The target is an HTH marR-type domain-containing protein, a member of a helix-turn-helix family best known for regulating transcription.

Target sequence: MSIKNEAEDRAAQIIHTMRRLATRTVLFHQAAAQSLGLFPTDLKSADLLNELGPLTAGELSEKTGLSSGAVTALIDRLEKAGYAKREKDPKDKRRVIIVPLTAGKSQVKELFRSLSTSTKELTNEYKPEELDLIIQFITEAADIMEQELQLLKSKL

The site combines a helical face with neighbouring loops, and it mixes hydrophobic, polar and charged side chains. The binder is a helical minibinder of 65 residues.

Starting binder sequence: SDFLDEFTPFEQIFYRVFRAYLDEYRETGDPAALMGARMLLAAAADGEVPPRLYYRMRREFEEAL

The two are predicted to dock like this:
Amino acid sequence: MSIKNEAEDRAAQIIHTMRRLATRTVLFHQAAAQSLGLFPTDLKSADLLNELGPLTAGELSEKTGLSSGAVTALIDRLEKAGYAKREKDPKDKRRVIIVPLTAGKSQVKELFRSLSTSTKELTNEYKPEELDLIIQFITEAADIMEQELQLLKSKL
Amino acid sequence: SDFLDEFTPFEQIFYRVFRAYLDEYRETGDPAALMGARMLLAAAADGEVPPRLYYRMRREFEEAL
């Protein structure tokens, strides 16, 4: 096997390994969501609510693209999971606003605690300079992905 | 008796998350849920699960379209 072929094989192995990690990251997040009684896409809606702040159901329907019935069900699931709460608008008692809550985030953090501990233990198996190289590679790979997403978006 | 009992715990979780995406799509029509199922089906095709599980997932995905 030539040196060029070994480099190509290693690049393919890296790409495959990164996909394997990405798949497991998605599965862990979605299994965590399911444990809270959430649909797989509900956490994305919760993040949107946190980013934009309190919204009416109509505004949330508009931002998510969900029908009014589906948004009502989404809000119910988010309330039960501790991600949102219905409140009367203090400036207009006729309005109901959906307020983001952090209690659900704390439950998700707890589910991730064992993963964080195991990951920290894994880093103990490497020298500092080896970890620096790993961090550099992962950072650059993430930057490449962001650039490729922008290119894909410009072609759509 | 249970189809999933012959698979590893990882493979069972893989399938259950895939089903959760399809079930959400059936109930809401949200294209993002269908996209999530499609991404897991592609990972299954790339060898993340055994062929018997992949072919079942592929059939179920096609039936949801």
């Amino acid at each position: 096997m030539s040196i060029k072929n070994e480099a190509e094989d290693r690049a393919a192995q890296i790409i495959h390994t990164m996909r394997r990690l990405a798949t497991r990251t998605v599965l862990f997040h979605q299994a965590a969501a399911q444990s809270l009684g959430l649909f797989p896409t509900d956490l994305k809606s919760a993040d949107l609510l946190n980013e934009l702040g309190p919204l009416t159901a109509g505004e949330l329907s508009e931002k998510t693209g969900l029908s009014s019935g589906a948004v009502t069900a989404l809000i119910d699931r988010l309330e039960k999971a501790g991600y949102a709460k219905r409140e009367k608008d203090p400036k207009d008692k006729r309005r109901v606003i959906i307020v983001p809550l952090t209690a659900g985030k704390s439950q998700v953090k707890e589910l991730f605690r064992s993963l964080s501990t195991s990951t920290k233990e894994l880093t103990n198996e490497y020298k500092p300079e080896e970890l620096d190289l790993i961090i550099q590679f992962i950072t650059e790979a993430a930057d490449i992905m962001e650039q490729e997403l922008q290119l894909l978006k410009s072609k759509l | 008796s249970d189809f999933l009992d012959e698979f590893t715990p990882f493979e069972q979780i893989f399938y259950r998350v895939f089903r959760a995406y399809l079930d959400e799509y059936r109930e809401t029509g949200d294209p993002a849920a269908l996209m999530g199922a499609r991404m897991l089906l592609a990972a299954a095709a790339d060898g993340e699960v055994p062929p018997r599980l992949y072919y079942r997932m592929r059939r179920e995905f096609e039936e949801a379209l």

At the outset, binder Phe10, Phe14, Val17 and Leu40 gather around target Leu27, while the later turns of the binder's helix 2 run past target Gln30, Gln34, Phe39, Pro40 and Thr41. Each design below alters the best design so far and is compared with it. All structures and binding outcomes here come from computation, and none has been measured.

## Design 1

Problem: What does p.Leu40Tyr, in helix 3 of the starting binder, do to computed binding?

Solution: Computed binding goes down. Tyrosine rests against target Leu27, as leucine does, but contacts shift elsewhere. Binder Ile13 reaches target Leu27 and binder Tyr21 gains a hydrogen bond to target Gln30, while binder Glu24 and Asp30 lose touch with target Pro40 and Leu66, respectively. The larger ring may nudge the binder into a poorer overall fit. Leu40 stays.

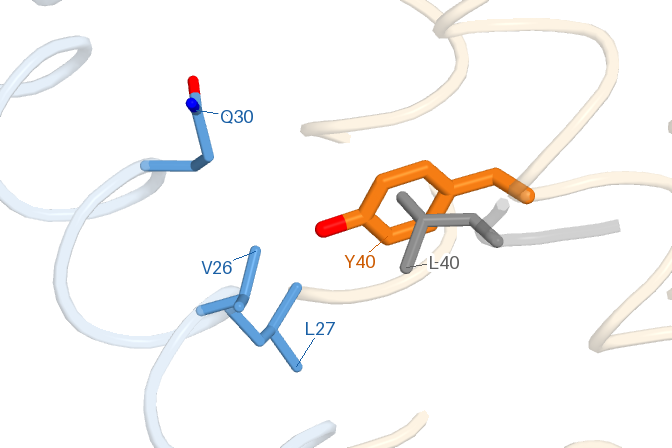
Binder p.Leu40Tyr, with the old side chain in gray, the new one in orange and target Val26, Leu27 and Gln30 in blue. Each close-up shows one of several predicted models, with close polar atoms joined by dashes; some don't hold up in repeat predictions, and the text doesn't count them.

## Design 2

Problem: The substitution p.Glu48Lys reverses a charge in a binder loop. What follows?

Solution: Computed binding goes down sharply. Glu48 forms a salt bridge with target Arg24, whereas the lysine variant cannot be placed reliably on the target. A likely reason is that attraction between opposite charges gives way to repulsion between positive ones. Glu48 is retained.

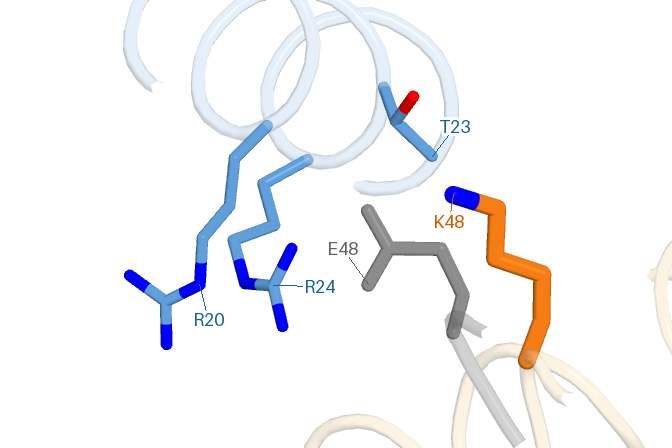
Binder p.Glu48Lys with target Arg20, Thr23 and Arg24.

## Design 3

Problem: How does the binder fare with p.Glu24Ile in helix 2?

Solution: Computed binding goes far down. Glu24 lies against target Phe39, Pro40 and Thr41, and hydrogen bonds to both the backbone and the side chain of Thr41. With isoleucine, no dependable bound arrangement emerges. A hydrocarbon side chain cannot make those bonds, which seem to outweigh any cost of having glutamate near the similarly charged target Asp42. The substitution is dropped.

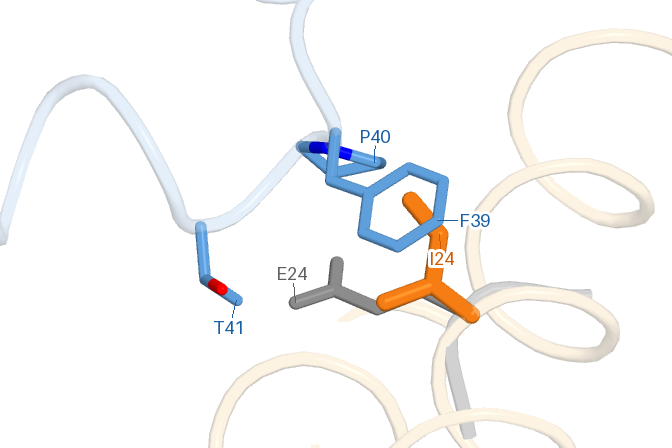
Binder p.Glu24Ile, overlaid on the earlier design's pose, with target Phe39, Pro40 and Thr41.

## Design 4

Problem: Binder helix 2 receives p.Arg16Trp and p.Tyr21Lys together. What is the result?

Solution: Computed binding goes down steeply, and the binder's position becomes uncertain. Beforehand, Arg16 only grazes target Gln34, while Tyr21 sits against target Gln30 and Pro40. Trading a broad ring for a flexible, charged chain could remove useful packing, but either substitution may be responsible. Neither is kept.

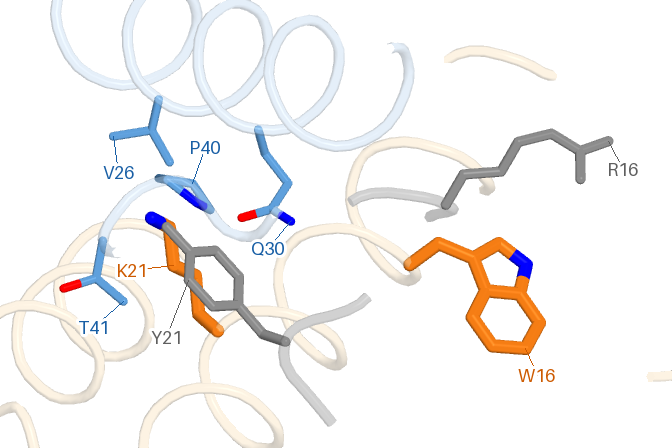
Binder p.Tyr21Lys and p.Arg16Trp with target Val26, Gln30, Pro40 and Thr41.

## Design 5

Problem: In the loop between binder helices 2 and 3, p.Asp30Asn turns an acid into an amide. Does it matter?

Solution: Yes, computed binding goes up. Asparagine keeps the aspartate's contact with target Leu66 and adds a hydrogen bond to target Thr41. The amide is about the same size as the carboxylate but is neutral and can donate hydrogen bonds, which plausibly suits a spot between a hydroxyl and a hydrophobic side chain. This becomes the best design so far.

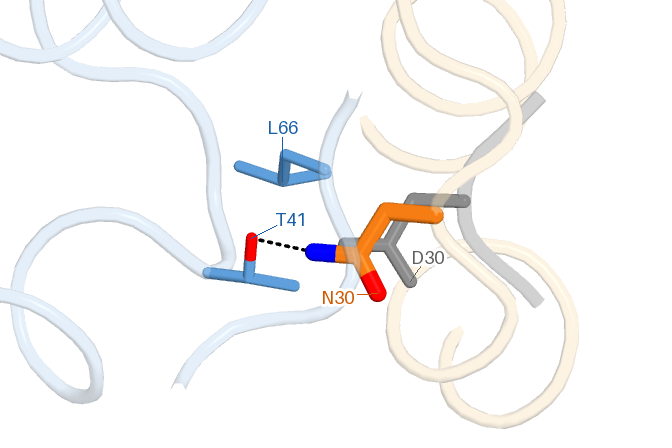
Binder p.Asp30Asn with target Thr41 and Leu66.

## Design 6

Problem: With Asn30 in place, what is the effect of p.Tyr21Pro in binder helix 2?

Solution: Computed binding goes down by a wide margin. Tyrosine leans on target Gln30 and Pro40, while the proline variant finds no convincing placement. Proline removes the aromatic surface and lacks the backbone NH that a helix relies on, so lost packing and a distorted helix may both contribute. Tyr21 remains.

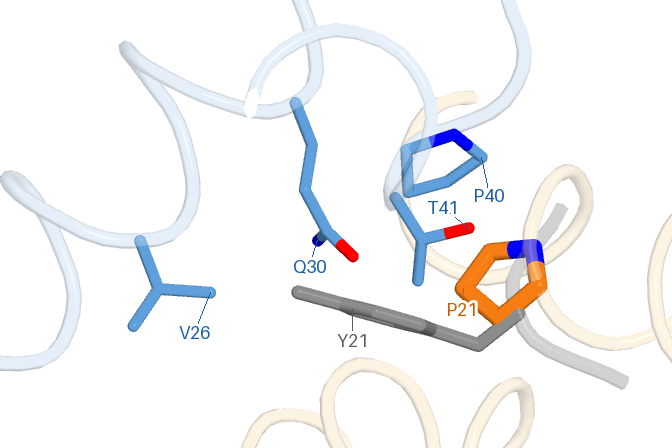
Binder p.Tyr21Pro with target Val26, Gln30, Pro40 and Thr41.

## Design 7

Problem: What happens when binder helix 2 takes p.Arg16Tyr?

Solution: Computed binding goes down sharply. Arginine and tyrosine each just brush target Gln34, so the contacts do not explain the loss. The result does caution against blaming Design 4 entirely on position 21, since that design also puts an aromatic residue at position 16. Arg16 stays.

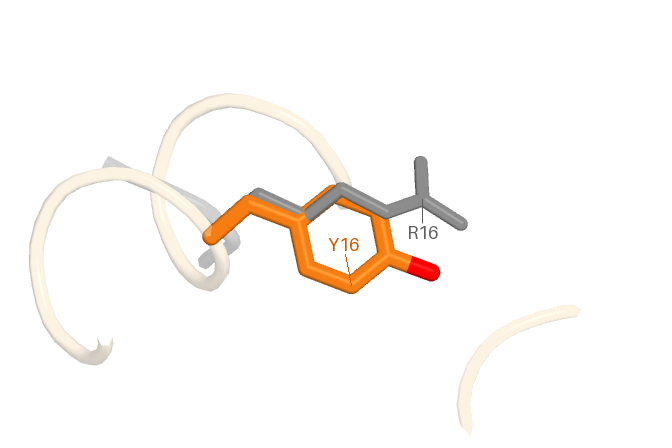
Binder p.Arg16Tyr, with no target residue near enough to be drawn.

## Design 8

Problem: The substitution p.Ala20Arg lengthens a side chain on binder helix 2. Which way does computed binding move?

Solution: It goes up. Like alanine, arginine touches target Gln34 and Pro40, and it also hydrogen bonds to the backbone of target Leu38. Elsewhere, binder Tyr21 gains a hydrogen bond to target Gln30, and binder Leu40 loses contact with target Leu27. Loops often leave backbone carbonyls available, and reaching one with a long donor side chain probably helps here. Arg20 joins Asn30 in the best design so far.

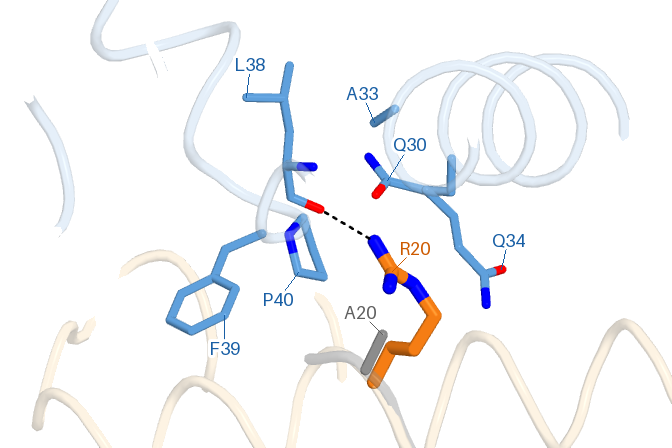
Binder p.Ala20Arg with target Gln30, Ala33, Gln34, Leu38, Phe39 and Pro40.

## Design 9

Problem: Binder helix 3 takes both p.Ala32Asp and p.Met39Phe. How does the design compare?

Solution: Computed binding goes up. Asp32 preserves the alanine's contact with target Thr41, and also meets target Lys44 in a salt bridge. Binder Met39 has no lasting contact with the target, but phenylalanine there settles against target Ala22, Thr23 and Val26. Binder Leu40 also regains target Leu27.

Charge pairing and added hydrophobic packing are both reasonable explanations, and their shares cannot be separated. Both substitutions are carried forward, along with Arg20 and Asn30.

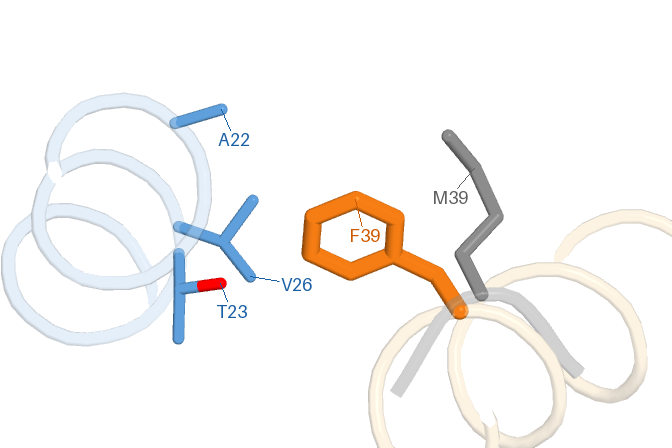
Binder p.Met39Phe with target Ala22, Thr23 and Val26.

## Design 10

Problem: What comes of removing a hydroxyl from binder helix 2 through p.Tyr21Phe?

Solution: Computed binding is about unchanged. Phenylalanine gives up the hydrogen bond to target Gln30, still lies against Gln30 and Pro40, and picks up target Val26. Together with the lysine and proline designs, this suggests that the ring matters more than its hydroxyl, although the new contact may offset the lost bond. The best design so far keeps Tyr21.

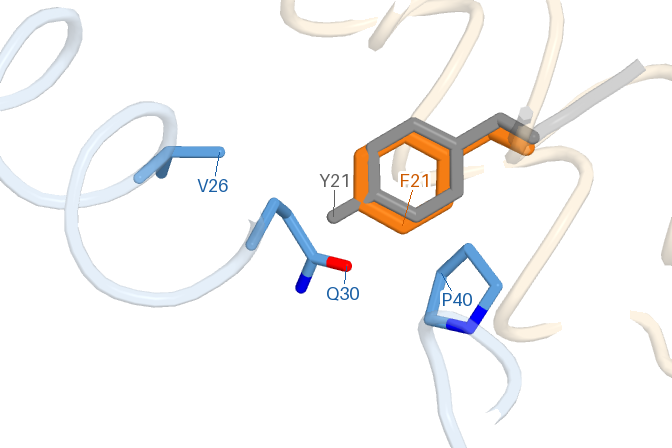
Binder p.Tyr21Phe with target Val26, Gln30 and Pro40.

## Design 11

Problem: How do p.Arg59Glu and p.Glu63Asp, both in binder helix 4, affect the design?

Solution: Computed binding holds roughly level. Neither position engages the target consistently, before or after, which is probably why even a charge reversal makes little difference. The pair is not adopted.

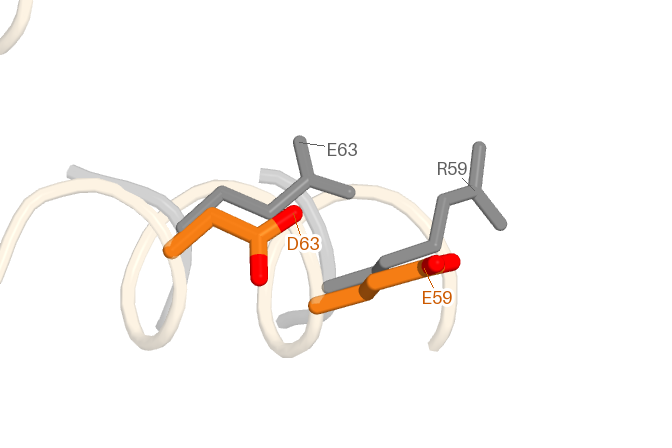
Binder p.Arg59Glu and p.Glu63Asp, with no target residue close enough to show.

## Design 12

Problem: What does p.Glu24Leu in helix 2 do to the best design so far?

Solution: Computed binding goes far down. Leucine touches only target Phe39, losing the glutamate's packing against Pro40 and Thr41 and its hydrogen bonds to Thr41. The neighbours suffer too: binder Arg20 lets go of target Leu38 and Pro40, and binder Tyr21 loses its hydrogen bond to target Gln30.

Leucine suits helices better than isoleucine does, yet both fare badly. The likely common cause is the missing carboxylate, which appears to anchor this part of the interface. Glu24 stays.

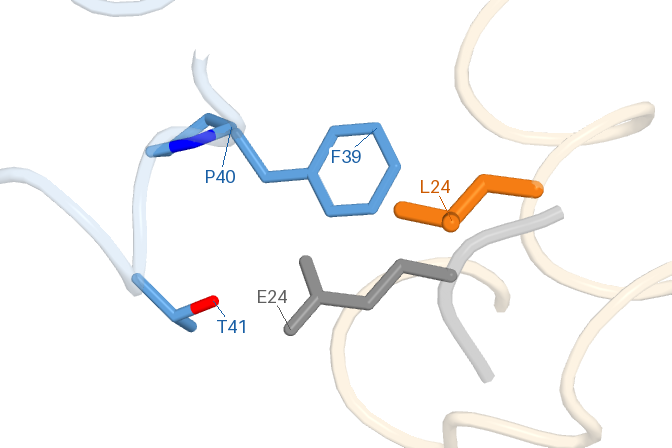
Binder p.Glu24Leu with target Phe39, Pro40 and Thr41.

## Design 13

Problem: The binder receives p.Val17Gly in helix 2 and p.Asp46Gln in helix 3. What is their joint effect?

Solution: Computed binding goes down. Val17 nestles against target Leu27 and Gln30, whereas glycine offers only a backbone hydrogen bond to Gln30. Asp46 forms a salt bridge with target Arg19, which glutamine merely touches. Binder Tyr21 also gains contact with target Val26 and loses its hydrogen bond to Gln30.

Lost packing, a more flexible helix and a lost charge pair could each contribute, so neither substitution can be singled out. Both are discarded.

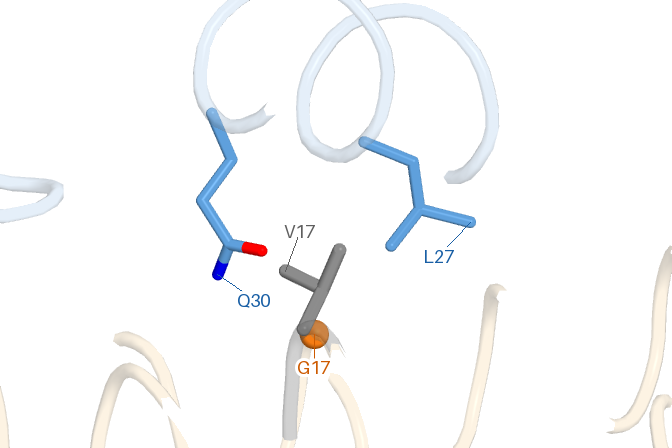
Binder p.Val17Gly with target Leu27 and Gln30.

## Design 14

Problem: The substitution p.Ala42Leu adds hydrophobic bulk to binder helix 3. What follows?

Solution: Computed binding stays about the same. Neither alanine nor leucine makes a persistent contact with the target, so the added surface presumably has nothing to offer the interface. Ala42 is retained.

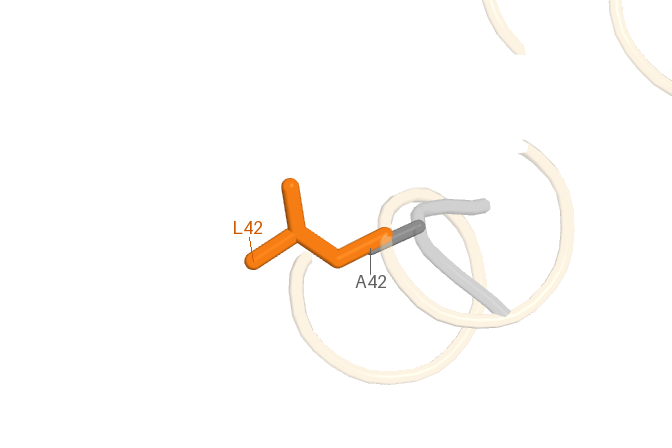
Binder p.Ala42Leu, with no target residue within drawing range.

## Design 15

Problem: How does the binder respond to p.Ala33Arg, near the start of helix 3?

Solution: Computed binding goes down steeply. Alanine lightly touches target Thr41, and arginine manages only glancing contact with target Phe39, Pro40 and Thr41. Meanwhile, binder Arg20 and Tyr21 both come away from target Pro40, and Tyr21 loses its hydrogen bond to target Gln30. The long side chain seems to crowd this region and displace helix 2 without forming a firm contact of its own. Ala33 remains.

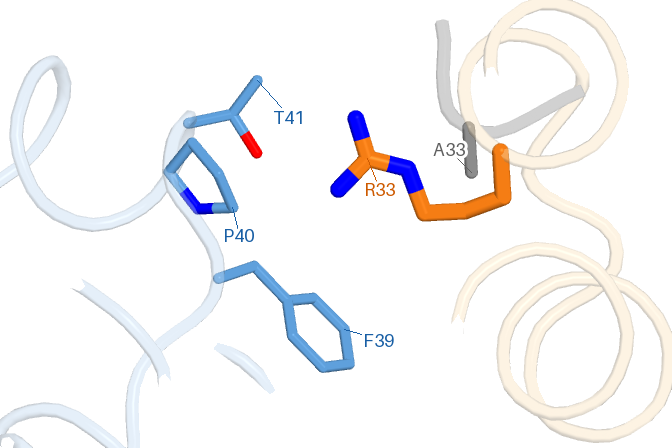
Binder p.Ala33Arg with target Phe39, Pro40 and Thr41.

## Design 16

Problem: What does p.Arg59Glu in binder helix 4 do on its own?

Solution: Computed binding is essentially steady. Position 59 has no stable target contact with either side chain, in agreement with Design 11. Binder Phe14 gains contact with target Leu27, to no evident benefit. The substitution is not carried forward.

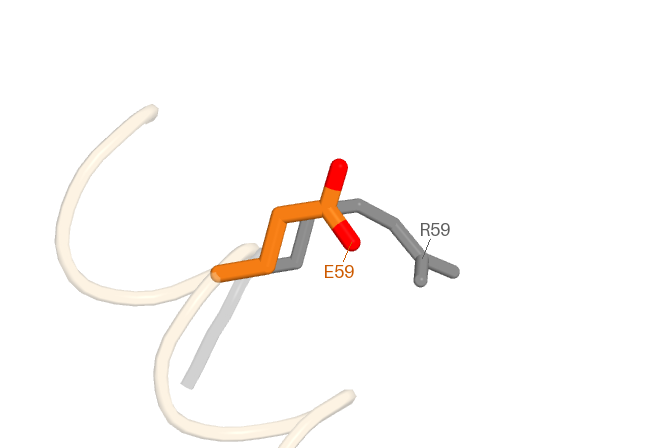
Binder p.Arg59Glu, with no target residue near enough to appear.

## The resulting binder

The best design overall is Design 9, which carries p.Ala20Arg, p.Asp30Asn, p.Ala32Asp and p.Met39Phe. Its computed binding is far above that of the starting binder, and its interface is predicted with confidence.

Final binder sequence: SDFLDEFTPFEQIFYRVFRRYLDEYRETGNPDALMGARFLLAAAADGEVPPRLYYRMRREFEEAL

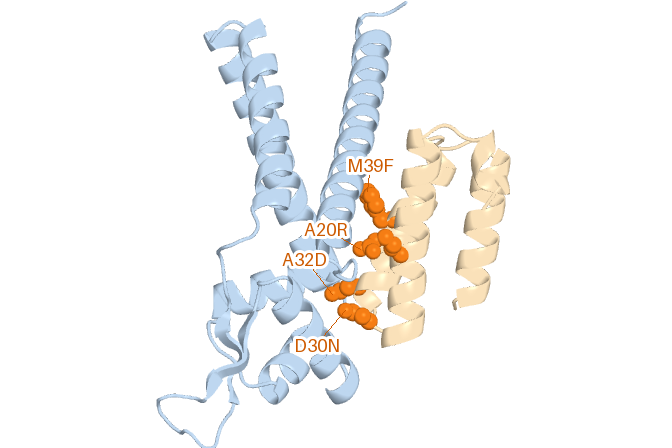
The whole final complex, with the target in pale blue, the binder in pale orange and the side chains that differ from the start as orange spheres.

## What the target wants

The predictions favor hydrogen-bonding side chains around the target stretch from Leu38 to Thr41. Glutamate at binder position 24 appears central, bonding to the backbone and side chain of target Thr41. It is supported by a long donor at position 20, where arginine reaches the backbone of target Leu38, and by a neutral amide at position 30. Binder position 21 suits an aromatic ring against target Gln30 and Pro40, with tyrosine and phenylalanine performing about equally.

Along the target helix, the favored binder is hydrophobic, with Phe10, Val17 and Leu40 around target Leu27, Phe14 on target Thr23, and Phe39 across target Ala22, Thr23 and Val26. Its acidic Asp32, Asp46 and Glu48 pair with target Lys44, Arg19 and Arg24, respectively. The evidence for binder positions 17, 32, 39 and 46 comes from paired substitutions, and that for positions 10 and 14 from modelled contacts alone.

The predictions disfavor an aliphatic residue at binder position 24, lysine at 48, proline at 21, tyrosine at 40 and a bulky arginine in place of the small Ala33. They also favor keeping Arg16 over an aromatic replacement, for reasons the contacts leave open. The substitutions tried at positions 42, 59 and 63, which make no steady contact with the target, leave computed binding about where it is.